The binder covers a patch of a bacterial acyl-CoA thioesterase of the YbgC/FadM family where an exposed β-strand runs beside a helix. The strand offers backbone groups for hydrogen bonding, while the helix and nearby loops present both nonpolar and charged side chains.

Target sequence: MSSIGSNTNLTCYRVIYGDTDKMGVVYYANYLRWFEQGRSELLREMGTPYAAIEERGMHFPVAEVSCRYFKSARYDDLILIETRLTSVSRASLTFAYQIRREADATLLASGSTKHACIDNQGRISRIGIDLVRHWREHPEALMTR

Starting binder, an 84-residue miniprotein: DDEEPEQIDVDAKFRLDGNDVDVDVHARAKRGDEEKEFSARFTIGKDELNDKVFEQIFELALDKAMDSGFDKRYDASLRFRFEN

Folding the sequences together gives this model.
Amino acid sequence: MSSIGSNTNLTCYRVIYGDTDKMGVVYYANYLRWFEQGRSELLREMGTPYAAIEERGMHFPVAEVSCRYFKSARYDDLILIETRLTSVSRASLTFAYQIRREADATLLASGSTKHACIDNQGRISRIGIDLVRHWREHPEALMTR
Amino acid sequence: DDEEPEQIDVDAKFRLDGNDVDVDVHARAKRGDEEKEFSARFTIGKDELNDKVFEQIFELALDKAMDSGFDKRYDASLRFRFEN
Repeated sequence: MSSIGSNTNLTCYRVIYGDTDKMGVVYYANYLRWFEQGRSELLREMGTPYAAIEERGMHFPVAEVSCRYFKSARYDDLILIETRLTSVSRASLTFAYQIRREADATLLASGSTKHACIDNQGRISRIGIDLVRHWREHPEALMTR
Repeated sequence: DDEEPEQIDVDAKFRLDGNDVDVDVHARAKRGDEEKEFSARFTIGKDELNDKVFEQIFELALDKAMDSGFDKRYDASLRFRFEN
């Protein structure tokens, strides 16, 4: 069912040695990069890939981030990155994340990011209006849980 | 496994204020009945904010929250530049 999870993306990533310290434990900042990968793929699935938004001179930098870490990822883990769009306004987007180890379903981290929608001059942009208009034309993309 | 905190929370907010970005960061780590935390507020120039500086601020907050006796296997150094 393509409409189920249209506001949710699940993608995976294999942890490489470059993500880890010498003991094979993932640096905590890499979870933020995995959040970014997840929201990028979610926006692509919704028909509004990041590159297309930026071509219009619109950006949504992170304004707030929360991350809760439960267990460390390690070299060669396959992780599942689940990303959900939880809120859209004229000036902001909010995403929520869960990161699990695929092998045993262990929750490794969870978190959220809130993004301001601005133009090239740092002023509030119409990106939220354009996204709402697009998603109203594709209502399955707005399902929340 | 016993050497890692059971839970680590990090929150960061970035607010534009003219040509500057105000940063509020808070980190908390728990292991058993021990709880450590770190909070800081500082300002960086708007032209210095990018993905790498954002991640470095987050890593610094985490490192400082864990500095008080938790075993940690991540060591990061971070430099902040502040402009008026």

All structures and binding outcomes here are computational estimates, and none has been measured.

In the starting model, the binder's first strand pairs with the target's, with Ile8, Val10, Ala12 and Phe14 making backbone hydrogen bonds to target Tyr69, Cys67, Val65 and Ala63, respectively. The binder's first helix lies alongside. Its Phe54, Phe58 and Leu62 meet nonpolar surface, its Glu55 forms a salt bridge with target Arg33, and its Glu59 hydrogen-bonds to the backbone of target Ala29. This binder is the first lead. Each design adds mutations to the current lead, and they are carried forward only if that design takes its place.

Should the binder carry glutamate 6 to tyrosine and methionine 66 to asparagine, its predicted affinity falls. Glu6 only grazes target Tyr69 and Phe70, and Met66, on the binder's helix, has no lasting contact. The variant cannot be placed reliably on the target, and such marginal contacts do not explain why.

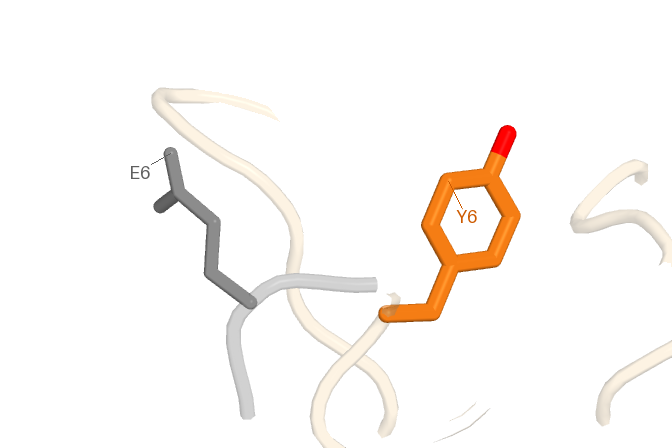
Glutamate 6 to tyrosine, overlaid on the earlier pose, with the old side chain gray and the new one orange; target residues, blue in these close-ups, are too distant to appear here. In every panel, a dashed line is a polar contact in that particular model; the description keeps to bonds found in a majority of the models.

The binder bearing glutamate 55 to glutamine and tyrosine 74 to valine is predicted to hold the target less well than the current lead. Glutamine lacks the charge for Glu55's salt bridge to target Arg33, while Tyr74 is a loop residue with no regular target contact. The new pose is uncertain, and either mutation could be responsible.

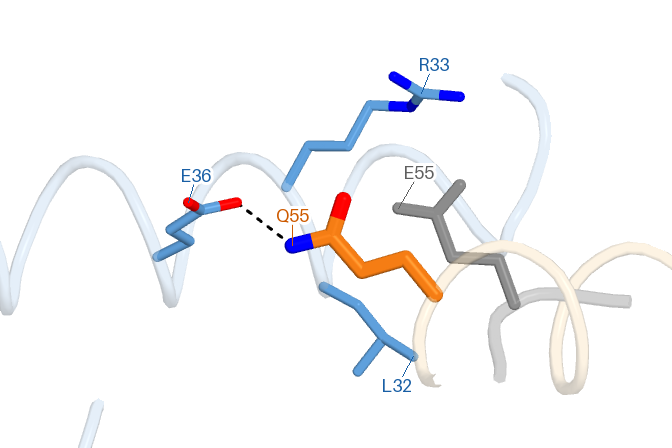
Glutamate 55 to glutamine, with target Leu32, Arg33 and Glu36.

With alanine 12 to asparagine and phenylalanine 58 to isoleucine, the modelled interface binds worse. Ala12 belongs to the paired strand, and Phe58 spans target Leu32, Val65, Cys67 and Tyr69. No dependable pose emerges, but a shorter, branched side chain may fail to cover that patch, and asparagine is generally a poor strand former.

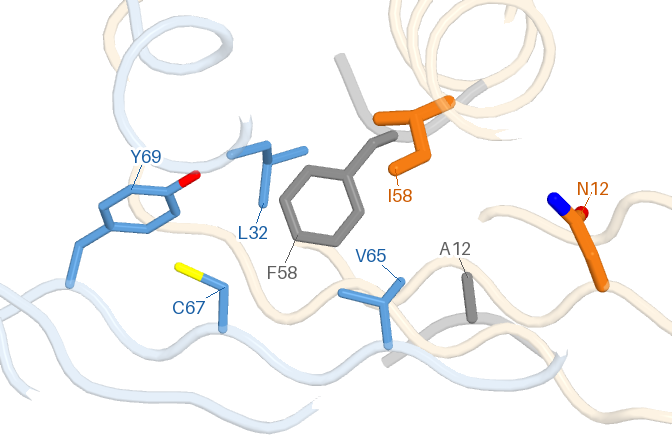
Phenylalanine 58 to isoleucine and alanine 12 to asparagine, with target Leu32, Val65, Cys67 and Tyr69.

Isoleucine 8 to leucine and phenylalanine 14 to tyrosine bring predicted binding down. These binder residues bracket the strand pairing, Ile8 against target Tyr28 and Tyr69, and Phe14 against target Ala63. Both changes are conservative, yet the binder's placement becomes doubtful, suggesting that at least one site is sensitive to shape or polarity.

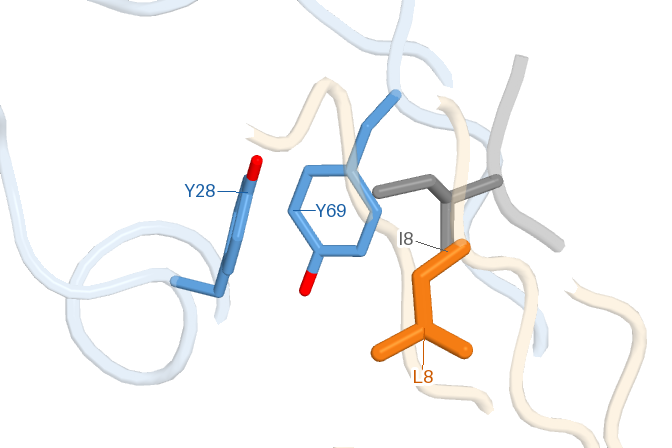
Isoleucine 8 to leucine, overlaid on the earlier pose, with target Tyr28 and Tyr69.

The computed effect of glutamate 6 to histidine with alanine 12 to arginine is unfavorable. Glu6 is peripheral, but the other mutation puts a long, charged side chain where the binder's backbone pairs with target Val65. That may be a poor fit, although there is no trustworthy pose to confirm it.

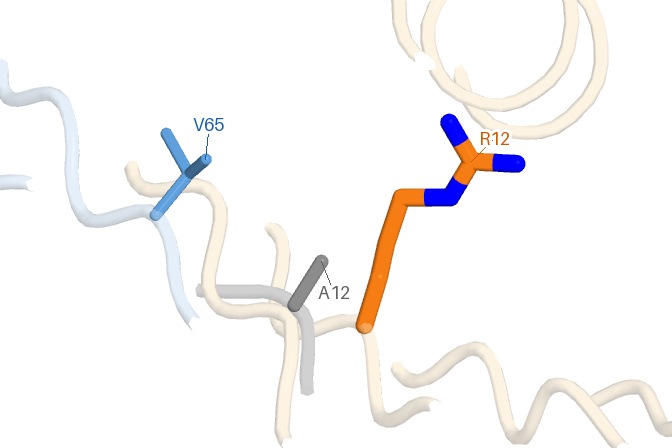
Alanine 12 to arginine, with target Val65.

Lysine 13 to asparagine and phenylalanine 58 to tryptophan leave a weaker predicted binder. Lys13 rests against target Glu64, and asparagine has less reach and no charge. Tryptophan may be too bulky for the space Phe58 fills between the target's helix and strand. The binding geometry is unresolved, so both explanations are tentative.

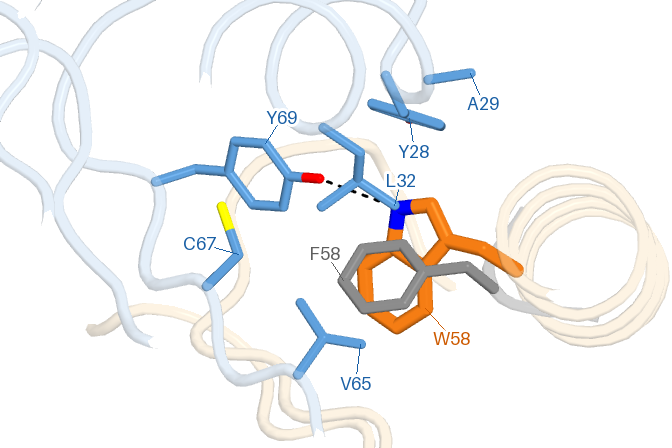
Phenylalanine 58 to tryptophan, with target Tyr28, Ala29, Leu32, Val65, Cys67 and Tyr69.

Should the binder carry asparagine 19 to aspartate and phenylalanine 54 to isoleucine, its predicted affinity rises sharply. Loop position 19 has no sustained target contact in either form. Phe54 touched target Leu32, Val62 and Val65, whereas Ile54 touches only Val62, and the pose shifts. Binder Phe14 now also reaches target Val62, and binder Met66 meets target Tyr28, while the binder's Asp9 loses its salt bridge to target Arg68 and its Phe58 leaves target Tyr69. The smaller side chain may let the binder seat better, though neither mutation is tested alone. This design becomes the current lead.

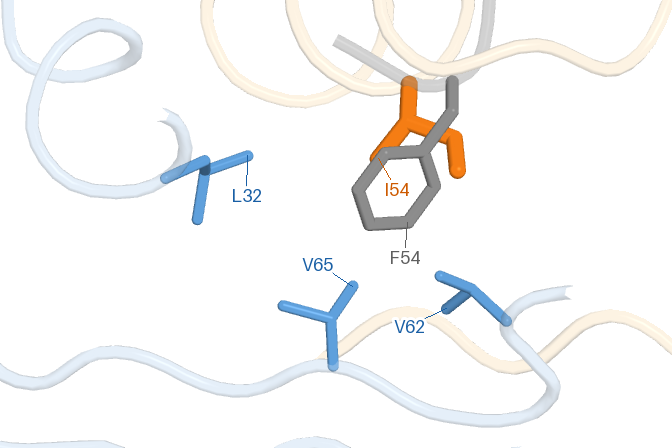
Phenylalanine 54 to isoleucine, with target Leu32, Val62 and Val65.

The binder bearing glutamate 55 to glutamine and glutamate 59 to glutamine is expected to grip far less well than the current lead. Gln55 lies against target Leu32 and Arg33 without the salt bridge. Gln59 keeps the hydrogen bonds to the backbone of target Tyr28 and Ala29 but no longer packs against Ala29. Removing both negative charges near Arg33 may be costly.

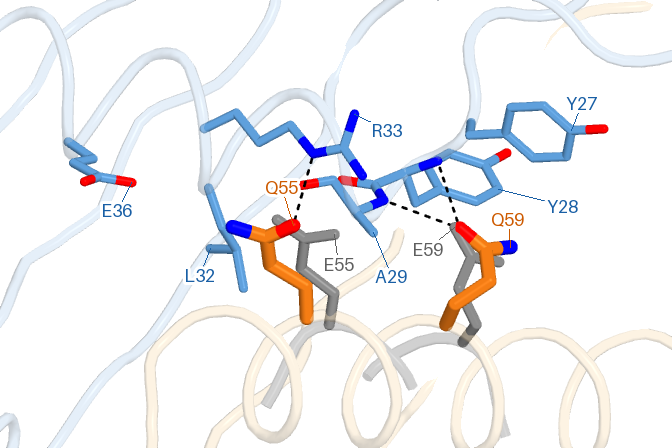
Glutamates 55 and 59 to glutamine, with target Tyr27, Tyr28, Ala29, Leu32, Arg33 and Glu36.

For the variant with valine 10 to isoleucine and glutamate 55 to glutamine, modelled binding is much worse. Ile10 keeps its backbone bond to target Cys67 and adds a contact with Tyr69, while Gln55 trades the salt bridge to target Arg33 for a hydrogen bond. Binder Met66 leaves target Tyr28. The larger Ile10 may alter the seating, but the contacts do not clearly account for so large a loss.

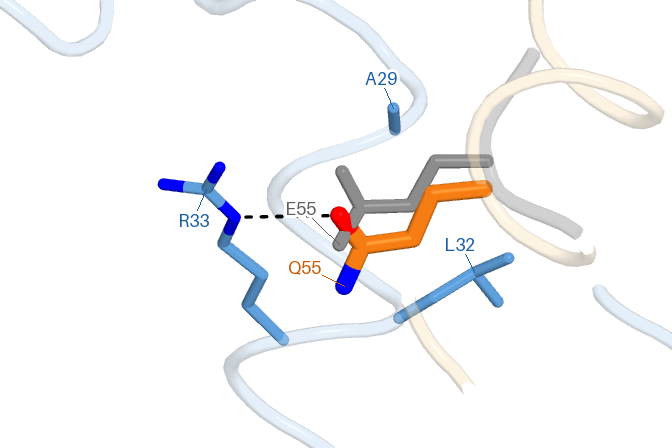
Glutamate 55 to glutamine, with target Ala29, Leu32 and Arg33.

Aspartate 11 to lysine and alanine 12 to phenylalanine send predicted binding steeply down. Asp11 sat against target Ser66, which Lys11 only brushes. Phe12 keeps the backbone bond to target Val65 and now presses on that residue, while binder Phe58 loses Val65 and meets target Tyr28. The added ring plausibly crowds its neighbor out of place.

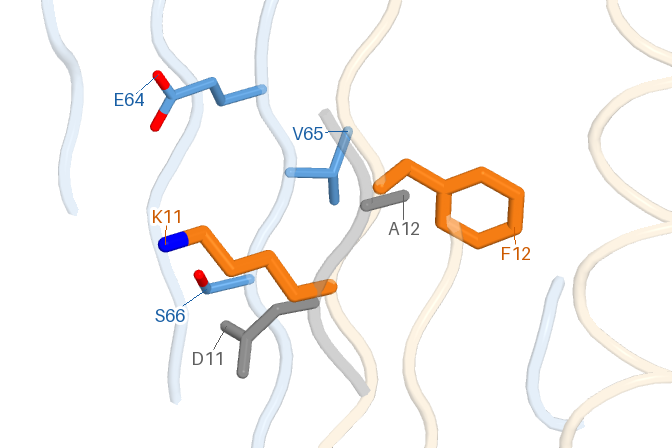
Alanine 12 to phenylalanine and aspartate 11 to lysine, with target Glu64, Val65 and Ser66.

The computed effect of leucine 62 to valine with lysine 72 to tryptophan is roughly neutral. On the binder's helix, valine still meets target Tyr28, as leucine did. In the binder's loop, Trp72 gives up the lysine's contact with target Tyr27, but binder Glu59 now leans on both tyrosines. A shorter side chain seems adequate at binder position 62, and the lead is unchanged.

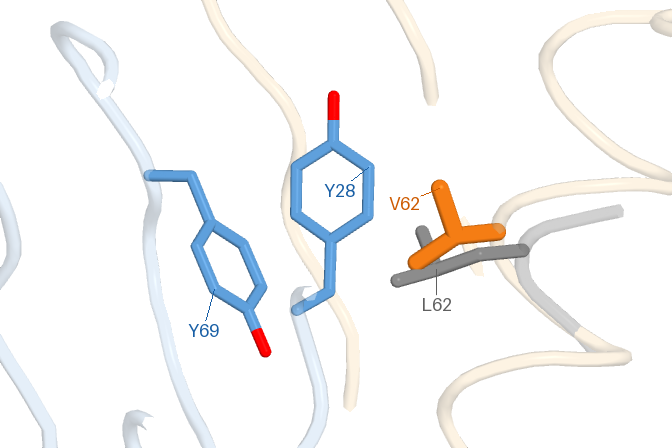
Leucine 62 to valine, with target Tyr28 and Tyr69.

Alanine 12 to isoleucine and glutamate 55 to tryptophan leave a far weaker predicted binder. One adds bulk beside target Val65, and the other replaces the salt-bridge partner of target Arg33 with a large ring. Crowding at either site is plausible, but the model settles on no credible arrangement.

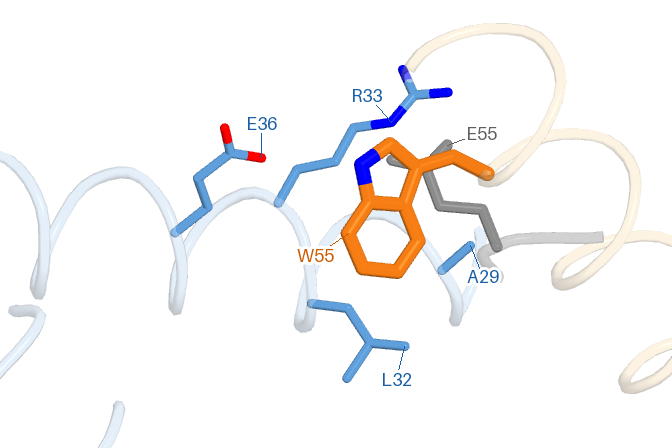
Glutamate 55 to tryptophan, with target Ala29, Leu32, Arg33 and Glu36.

Should the binder carry glutamate 55 to alanine and lysine 72 to glutamate, its expected affinity drops. Ala55 loses target Arg33 altogether and only skims Ala29 and Leu32, while Glu72 does not keep the contact with target Tyr27. Since losing that loop contact was tolerated with tryptophan, the shortened side chain at binder position 55 is the likelier cause, though the charge reversal could contribute.

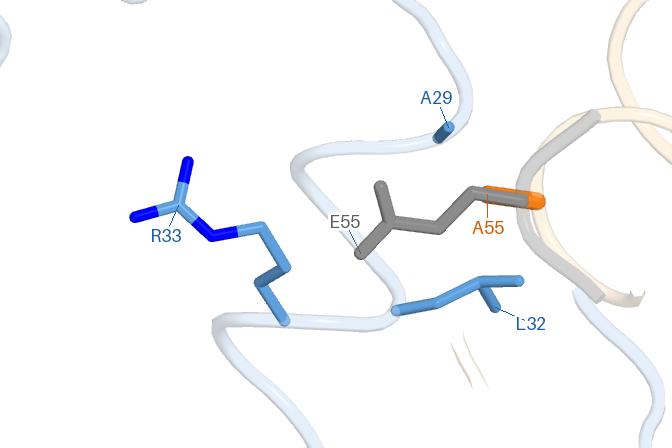
Glutamate 55 to alanine, with target Ala29, Leu32 and Arg33.

The binder bearing phenylalanine 14 to asparagine and leucine 62 to isoleucine is predicted to stick much less well than the current lead. Asn14 keeps its contacts with target Ala63, but a hydrogen bond to the backbone of target Val62 replaces the ring's packing there. Binder Ile62 retains target Tyr28 and adds Tyr69. The new contacts probably cannot repay the nonpolar burial lost with Phe14.

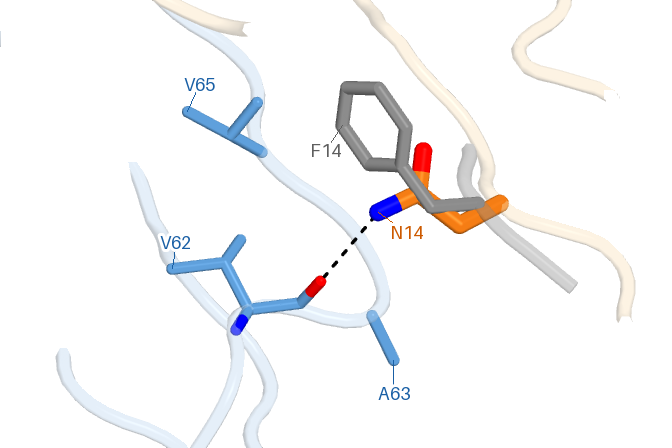
Phenylalanine 14 to asparagine, with target Val62, Ala63 and Val65.

With alanine 12 to serine and phenylalanine 14 to leucine, the modelled interface binds far worse. Serine adds a hydroxyl near target Val65, and leucine removes the flat ring lying over target Val62 and Ala63. The pose is too uncertain to read, but small size at binder position 12, or nonpolar character at 14, may not be enough.

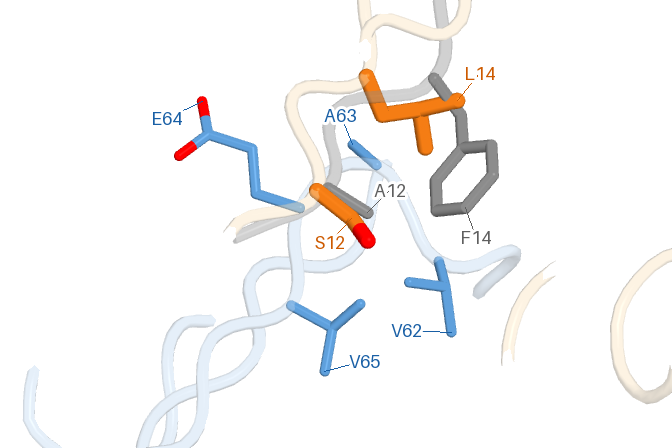
Phenylalanine 14 to leucine and alanine 12 to serine, overlaid on the earlier pose, with target Val62, Ala63, Glu64 and Val65.

Glutamate 55 to glutamine and leucine 62 to alanine bring predicted binding up. Gln55 stays against target Ala29 and Arg33 without a salt bridge, and binder Ala62 still touches target Tyr28. Along the binder's strand, Gln7 meets target Phe70, Asp9 regains its salt bridge to Arg68, and Asp11 hydrogen-bonds to Ser66. The Asp9 bridge also returned in several poorer designs, so it cannot explain much alone. Because Gln55 previously appeared only in poorer designs, Ala62 may be what helps, perhaps by letting the helix settle, but this pair does not isolate it. Both mutations pass into the new lead.

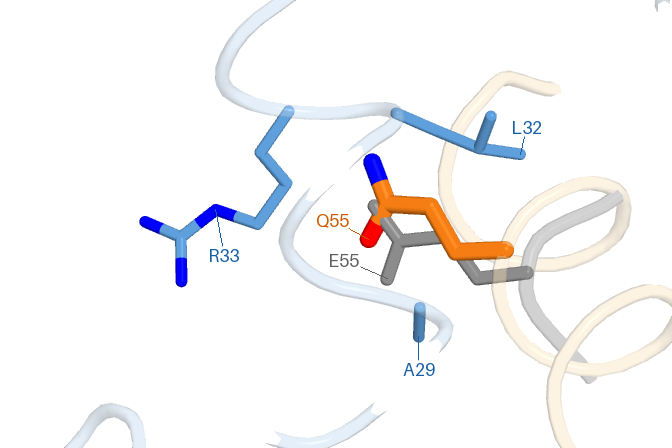
Glutamate 55 to glutamine, with target Ala29, Leu32 and Arg33.

The computed effect of aspartate 11 to asparagine with glutamate 59 to glutamine is close to nil. Asn11 still touches target Ser66 but loses the aspartate's hydrogen bond to it and its salt bridge to target Arg68. Gln59 preserves the bonds to the backbone of target Tyr28 and Ala29, which an amide can make without a charge. Neither charge appears essential here, and the lead stays.

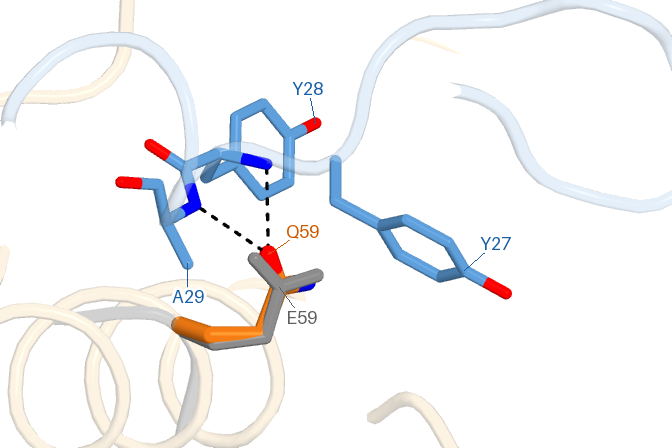
Glutamate 59 to glutamine, with target Tyr27, Tyr28 and Ala29.

Aspartate 11 to asparagine and methionine 66 to lysine leave a much weaker predicted binder. Asn11 again loses the bridge to target Arg68 but keeps the hydrogen bond to Ser66. Binder Lys66 lies against target Tyr28, which methionine only grazed. Since Asn11 was tolerated in the previous design, suspicion falls on the lysine, whose charge may be poorly accommodated at this site.

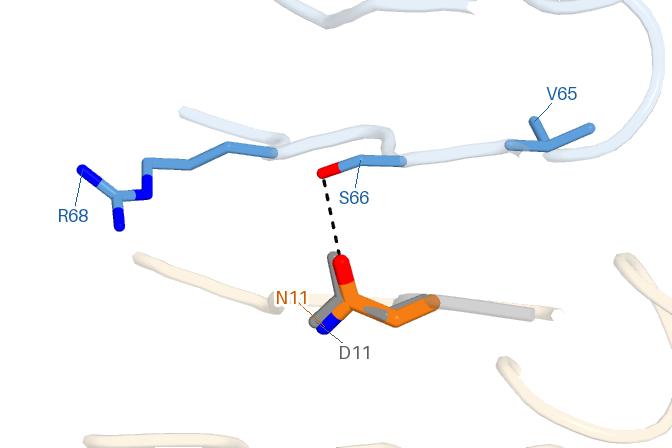
Aspartate 11 to asparagine, with target Val65, Ser66 and Arg68.

Should the binder carry phenylalanine 58 to methionine and glutamate 59 to glutamine, its predicted affinity holds about steady. Met58 keeps target Leu32 and Val65 but loses Cys67, and Gln59 again preserves the backbone bonds. Flexible, unbranched methionine may adapt to this space better than isoleucine or tryptophan, although those were tried on the starting binder and with other mutations. The lead is retained.

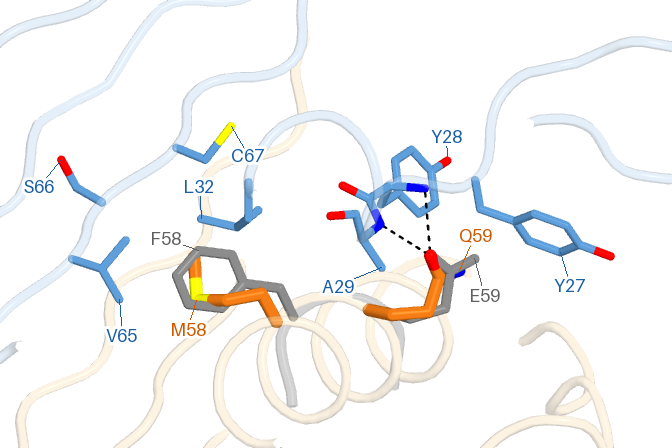
Phenylalanine 58 to methionine and glutamate 59 to glutamine, with target Tyr27, Tyr28, Ala29, Leu32, Val65, Ser66 and Cys67.

The best design overall carries asparagine 19 to aspartate, phenylalanine 54 to isoleucine, glutamate 55 to glutamine and leucine 62 to alanine. Its interface is modelled with confidence, and its predicted binding is far better than the starting binder's.

Final sequence: DDEEPEQIDVDAKFRLDGDDVDVDVHARAKRGDEEKEFSARFTIGKDELNDKVIQQIFELAADKAMDSGFDKRYDASLRFRFEN

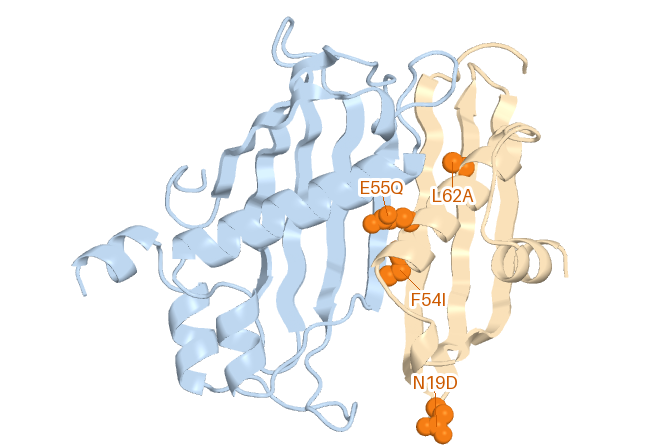
The whole final complex, with the target pale blue, the binder pale orange and the side chains that differ from the start as orange spheres.

For this target, the predictions favor a strand paired with its edge from Ala63 to Tyr69, carried by binder Ile8, Val10, Ala12 and Phe14. Every design altering one of these fared worse, though always with a second mutation. The safest choices are alanine at 12, an aromatic phenylalanine at 14 over target Val62, and the original branched residues at 8 and 10. Binder Asp9 and Asp11 complement target Arg68, though position 11 can accept asparagine.

On the binder's helix, the predictions favor nonpolar side chains of fitting size: isoleucine at 54 against target Val62, phenylalanine or methionine at 58 against Leu32 and Val65, and a small residue such as alanine at 62 against Tyr28. Position 55 suits a polar side chain long enough to reach target Arg33, with glutamine succeeding only alongside Ala62. Position 59 suits glutamate or, in the final background, glutamine, for bonding to the backbone of target Tyr28 and Ala29. The predictions argue against bulk or polarity at binder position 12, tryptophan at 55 or 58, and asparagine or lysine at 66, and they give no reason to add contacts at the expense of fit.